Researcher: The target is the ParE toxin of a type II toxin-antitoxin system, parDE, from Bacteroidales.

Target sequence: MVLYSLQALDDFDDIFEGLLHWDKIELSVQFTQDYISELKKQCESIPSKLIHINTTYPDHKRFDEKVHRYRRNQNTIWYIIYDIDDNKNIYINKIISNHLTIEEQE

Starting nanobody, numbered sequentially along its chain: QVQLVQSGGGLVQAGGSLRLSCAASVRIRTSFSIGWYRQAPGKQRELVADIKFDGSTNYADSGKGRFTISRDNAKNTVYLQMNRLKPEDTAVYYCHAFRTLVEEIEAWGQGTQVTVSS

In silico complex, binder last:
Amino acid sequence: MVLYSLQALDDFDDIFEGLLHWDKIELSVQFTQDYISELKKQCESIPSKLIHINTTYPDHKRFDEKVHRYRRNQNTIWYIIYDIDDNKNIYINKIISNHLTIEEQE
Amino acid sequence: QVQLVQSGGGLVQAGGSLRLSCAASVRIRTSFSIGWYRQAPGKQRELVADIKFDGSTNYADSGKGRFTISRDNAKNTVYLQMNRLKPEDTAVYYCHAFRTLVEEIEAWGQGTQVTVSS
């Protein structure tokens, strides 16, 4: 089971809102919805992983111990920071890109 | 968990005006669709008006031209301005919030009575 913290849900809203401001009107809405859907799919894939990798970046470790990396394109990597309990439930705590903010990806 | 707290109902004479308010317990993000429903005695709950994340509004025919939905994101509050009220507008009015981004979240306000006297 995959569970989302309040912080993770807020990160999804930040990404959604940032992408809406980044691109043109109708195309950006459809693109943004698909973008969020793919990020959610990446979170939902974590229980199926054979190996759960520890994060190495200090700025990420303060949120939790495990990371799933998703390369969106040549320039963009998303880091999904999570924990896993003894029942293999996945707790998503933070979603961070390799960019400082969504606005900087324009 | 989103909690919606309503205010602004009451008794008003036909032709009068009321403004309903709905305050949210958490910041309402753009991913929410927020609206107002009403239920008169013996009738099913029906949509009155909603406002989508892109700012577009939708009004039921029964209130079109008389009712205006608006939101104040700084106050986490949605308003329904009701003008030229008629006795058939008498109902319990419910604020409703709905979000499907990542997780579905649905919340209803507690309801507020609007009574329009002849």

Modeller: All structures and changes in binding described here are predicted, not measured.

Researcher: The first step changes the binder's R to K at position 29 and E to D at position 103. In CDR1, R29 forms salt bridges with the target's D10, D14 and E17 and rests against D13. In CDR3, E103 lies against the target's Y4 and L9. What happens?

Modeller: The variant is predicted to bind worse. It cannot be placed reliably, so its contacts are unknown. Both charges are preserved, which suggests that shape or reach matters, but either change could be responsible.

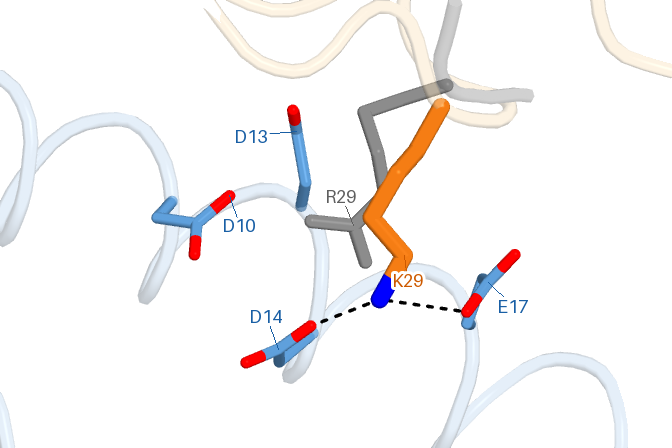
R to K at position 29 beside target D10, D13, D14 and E17, with the old side chain gray, the new one orange and target residues blue. Each close-up shows one of several predicted models, with close polar atoms joined by dashes; the text counts only contacts that most of the models share.

Researcher: What about R to I at position 29 with T to D at position 30? The binder's T30 touches target E17 and hydrogen-bonds to it, including through the backbone.

Modeller: Predicted affinity falls, and the binding geometry is uncertain. Removing a positive charge and adding a negative one beside an acidic patch is plausibly unfavorable, though the two effects cannot be separated.

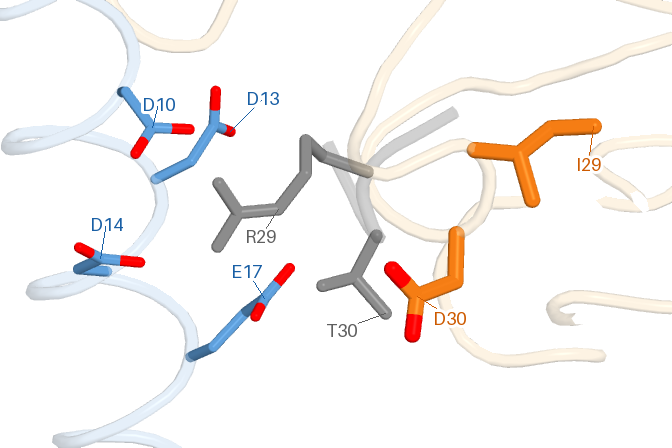
R to I at position 29 and T to D at position 30, laid onto the earlier design's pose near target D10, D13, D14 and E17.

Researcher: And E to V at position 103 alone, where the glutamate meets target Y4 and L9?

Modeller: That is predicted to stabilize the complex, and it becomes the running best. Valine touches the same two residues. A small hydrophobic side chain probably suits their aromatic and aliphatic surfaces better than a charged one does.

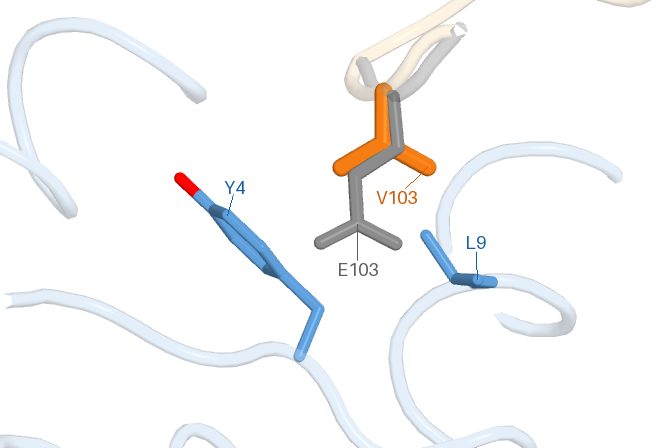
E to V at position 103, with target Y4 and L9.

Researcher: On that design, take L to N at position 101. This CDR3 leucine sits against target F16 and I36.

Modeller: The change is predicted to be harmful, and no dependable pose emerges. The likely cost is putting a polar amide against a hydrophobic surface that cannot satisfy its hydrogen bonds.

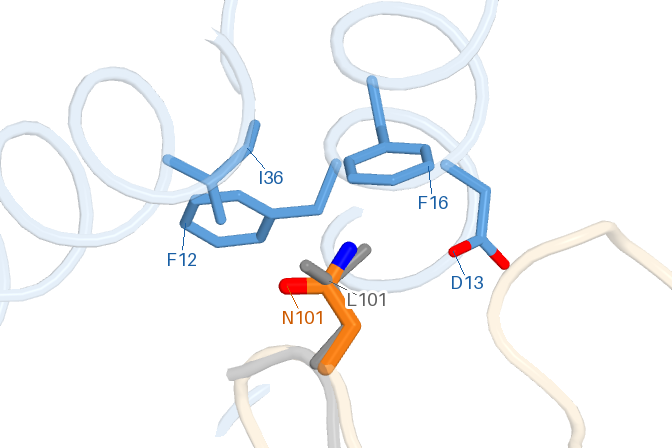
L to N at position 101, with target F12, D13, F16 and I36.

Researcher: How does L to M at position 101 fare, replacing the same contacts with target F16 and I36?

Modeller: It is predicted to be harmless, with about the same binding, so leucine stays. Methionine keeps both contacts and also reaches target F12 and D13. The site seems to accept another flexible hydrophobic residue, though touching more residues brings no evident gain.

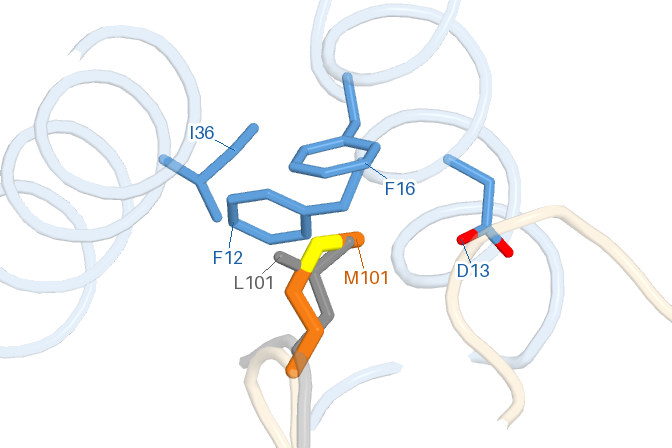
L to M at position 101, with target F12, D13, F16 and I36.

Researcher: Next come R to I at position 29 and T to S at position 30. The arginine pairs with target D10, D14 and E17, and the threonine hydrogen-bonds to E17.

Modeller: Predicted affinity falls sharply, with no trustworthy placement. Serine retains a hydroxyl, but isoleucine cannot form salt bridges, so I suspect the missing arginine. The pair does not isolate it, and nothing here explains why this fares worse than the version with aspartate.

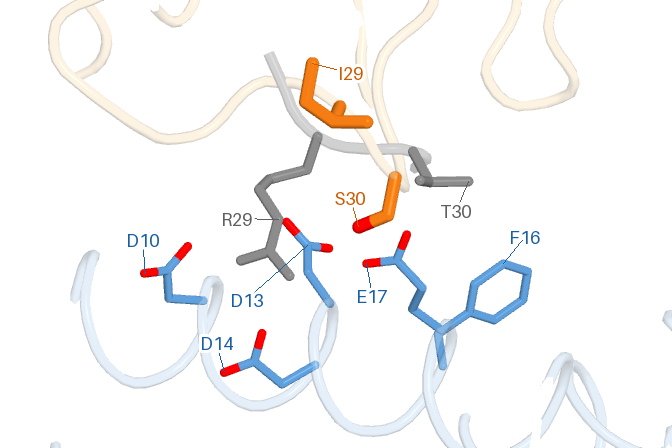
R to I at position 29 and T to S at position 30, with target D10, D13, D14, F16 and E17.

Researcher: What does R to Y at position 29 do by itself, in place of those three salt bridges?

Modeller: It is inferior to the running best by the score. Tyrosine makes no lasting contact with the target, and the binder's T30 loses its backbone hydrogen bond to target E17. The arginine may both match the acidic patch and hold the neighboring loop in position.

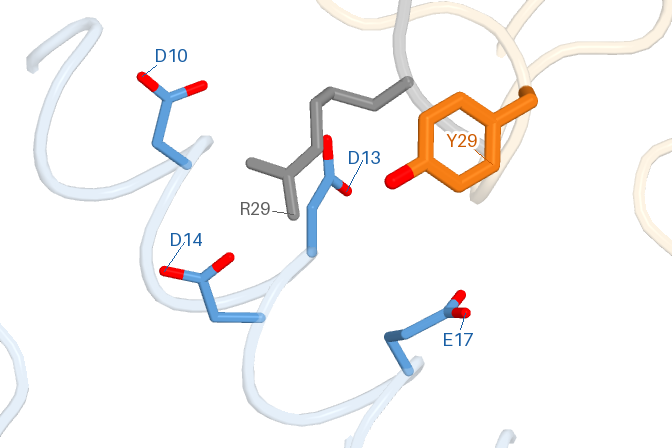
R to Y at position 29, with target D10, D13, D14 and E17.

Researcher: Further along CDR1 is S to N at position 31. The serine hydrogen-bonds to target D13.

Modeller: This variant is predicted to bind worse, and its pose is too uncertain to interpret. Asparagine can also donate hydrogen bonds, so its greater size or different geometry may be the difficulty.

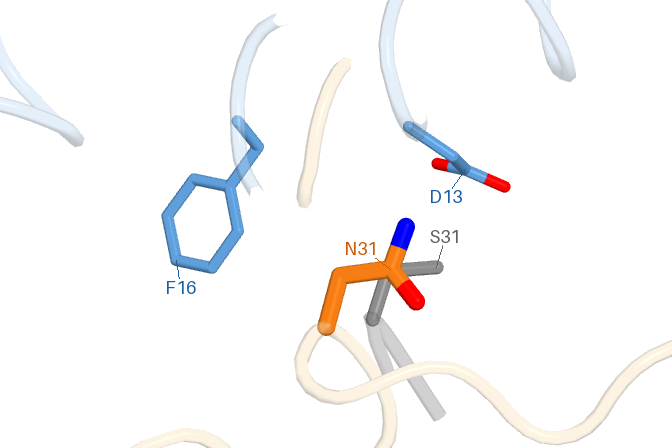
S to N at position 31, with target D13 and F16.

Researcher: What about F to L at position 98, a CDR3 residue with no consistent target contact?

Modeller: The change is predicted to be helpful and joins V103 in the running best. Leucine makes no consistent contact either, so the contacts do not explain the gain. An effect on how the loop sits is possible.

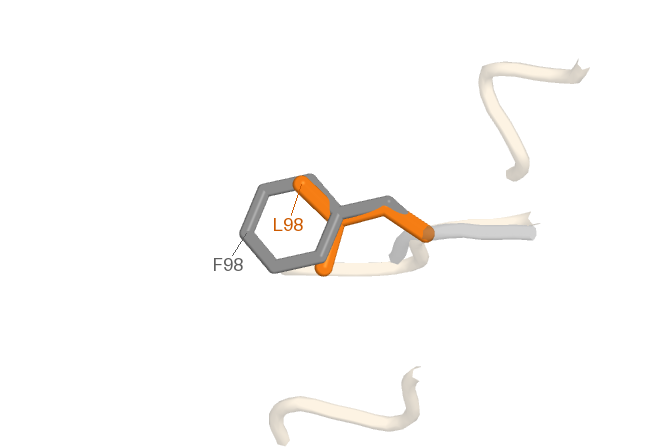
F to L at position 98, with no target residue close enough to be drawn.

Researcher: The next step combines F to L at position 53 with L to F at position 101. In CDR2, F53 touches target F16 and V29, while the binder's L101 touches target F16 and I36.

Modeller: Together they are predicted to destabilize the complex. The binder's L53 keeps only the V29 contact, and its F101 meets the same partners as the leucine did. The rigid ring may fit less comfortably, or position 53 may contribute, but neither change is tested alone.

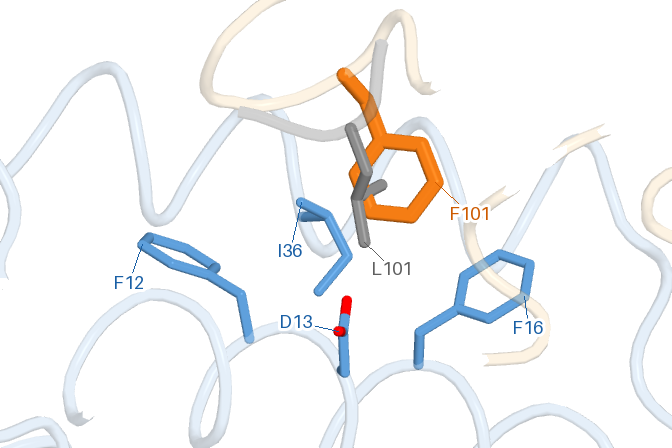
L to F at position 101, with target F12, D13, F16 and I36.

Researcher: Now R to Y at position 29 returns, on the design carrying L98. The arginine still bridges to target D10, D14 and E17.

Modeller: Predicted affinity falls again. Tyrosine only grazes target E17, and the binder's T30 once more loses its backbone hydrogen bond to that residue. The binder's R27 gains a salt bridge to target D14, apparently too little to compensate.

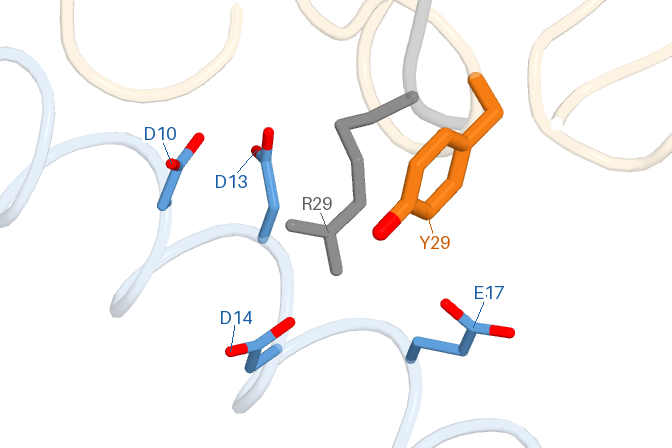
R to Y at position 29 in the L98 design, with target D10, D13, D14 and E17.

Researcher: Consider F to Y at position 32 with R to T at position 99. In CDR1, F32 has no persistent target contact. In CDR3, R99 forms a salt bridge with target D13 and a hydrogen bond to the backbone of target L9.

Modeller: The pair is superior by the score, and both are carried forward. Neither new residue holds a contact with the target. Elsewhere in the binder, R27 gains a salt bridge to target E17, T30 meets target F16, and F53 reaches target L20. The loops may settle differently, outweighing the lost bonds, though neither change can be credited alone.

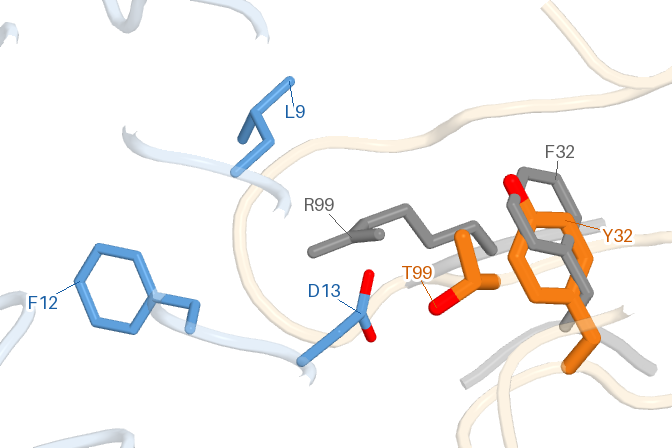
R to T at position 99 and F to Y at position 32, with target L9, F12 and D13.

Researcher: And R to N at position 29, where the arginine retains its three salt bridges and its contact with target D13?

Modeller: The variant is predicted to bind far worse and has no reliable pose. Asparagine is short and neutral, so it presumably cannot replace a long, charged side chain that engages several carboxylates.

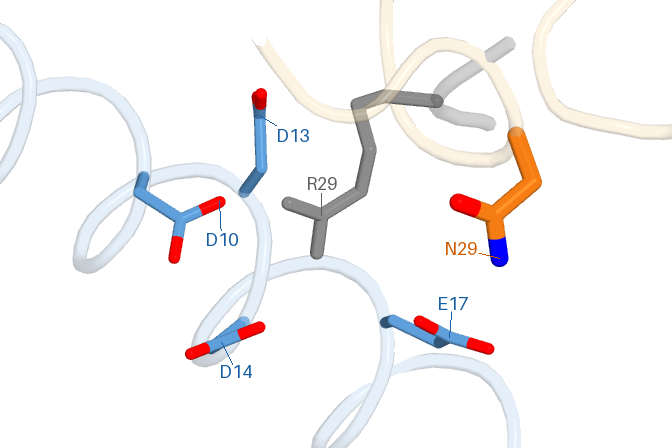
R to N at position 29, with target D10, D13, D14 and E17.

Researcher: What of S to I at position 31? The serine now touches target F16 as well as hydrogen-bonding to D13.

Modeller: That is predicted to be very harmful, and the placement is again doubtful. Isoleucine removes the hydroxyl and adds branched bulk. Taken with the asparagine result, this suggests a tight space suited to a small hydrogen-bond donor.

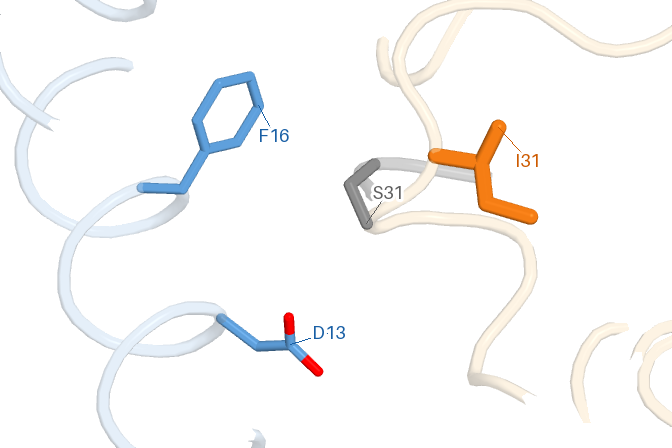
S to I at position 31, with target D13 and F16.

Researcher: Then there is T to Y at position 30. The threonine lies against target F16 and E17, with hydrogen bonds to E17.

Modeller: Predicted affinity falls. Tyrosine touches target E17 and H21 but loses those hydrogen bonds and the F16 contact. The binder's S31 gains a backbone hydrogen bond to target D13, while its R29 loses the salt bridge to E17. The large ring probably disturbs the network around that glutamate.

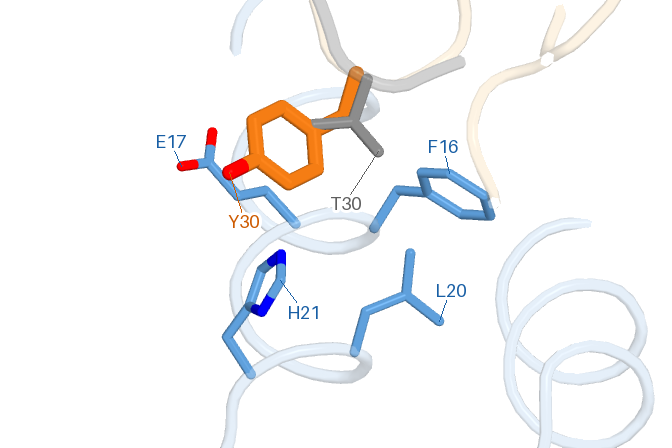
T to Y at position 30, with target F16, E17, L20 and H21.

Researcher: How about F to I at position 53 with I to V at position 105? The binder's F53 touches target F16, L20 and V29, and its I105, in CDR3, just brushes target L9.

Modeller: This design is predicted to bind better and becomes the running best. The binder's I53 touches only target V29, and V105 has no stable contact. The contacts do not account for the improvement, and either change could lie behind it.

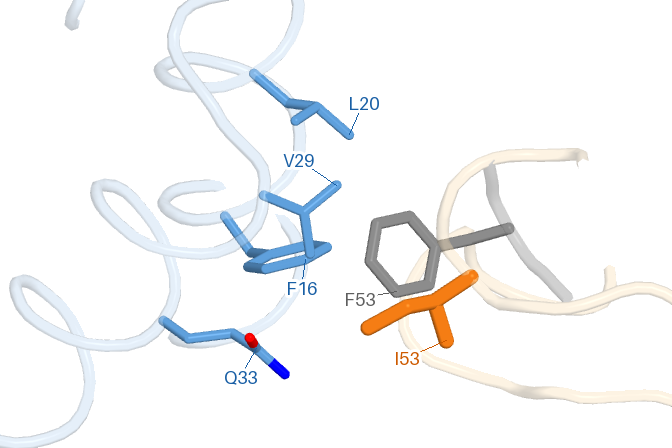
F to I at position 53, with target F16, L20, V29 and Q33.

Researcher: Which design is best overall?

Modeller: The one carrying Y32, I53, L98, T99, V103 and V105. It is predicted to bind far better than the start, with a confidently modelled interface.

Final sequence: QVQLVQSGGGLVQAGGSLRLSCAASVRIRTSYSIGWYRQAPGKQRELVADIKIDGSTNYADSGKGRFTISRDNAKNTVYLQMNRLKPEDTAVYYCHALTTLVVEVEAWGQGTQVTVSS

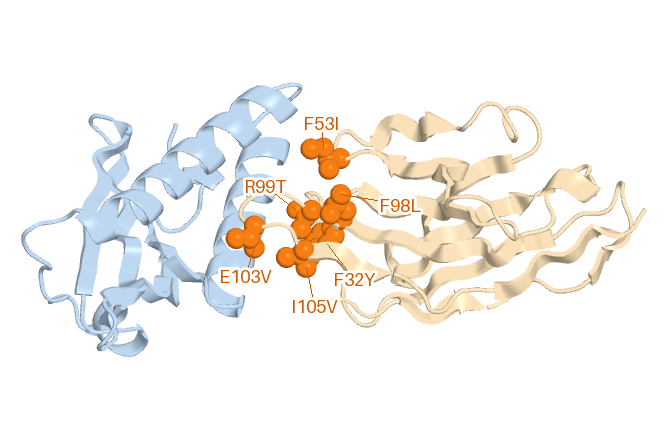
The whole final complex, with the target pale blue, the binder pale orange and side chains that differ from the start as orange spheres.

Researcher: So what does this target want from a binder?

Modeller: At its acidic helical patch, the predictions favor arginine at binder position 29, pairing with target D10, D14 and E17, supported by the binder's R27. They also favor small hydroxyl residues alongside, with T30 bonding to target E17 and S31 to target D13.

At its hydrophobic surface, they favor aliphatic side chains. Leucine or methionine suits binder position 101, against target F12, F16 and I36, and valine suits 103, against target Y4 and L9. The binder's V102, never varied, touches target Y4, L9 and F12 and makes a backbone hydrogen bond to K40, while its I53 meets target V29.

The predictions argue against replacing R29, enlarging position 30 or 31, or putting a polar amide at 101 or an acid at 103. They do not favor simply accumulating contacts, since the binder's R99 salt bridge and some contacts at position 53 disappear in steps that improve predicted binding.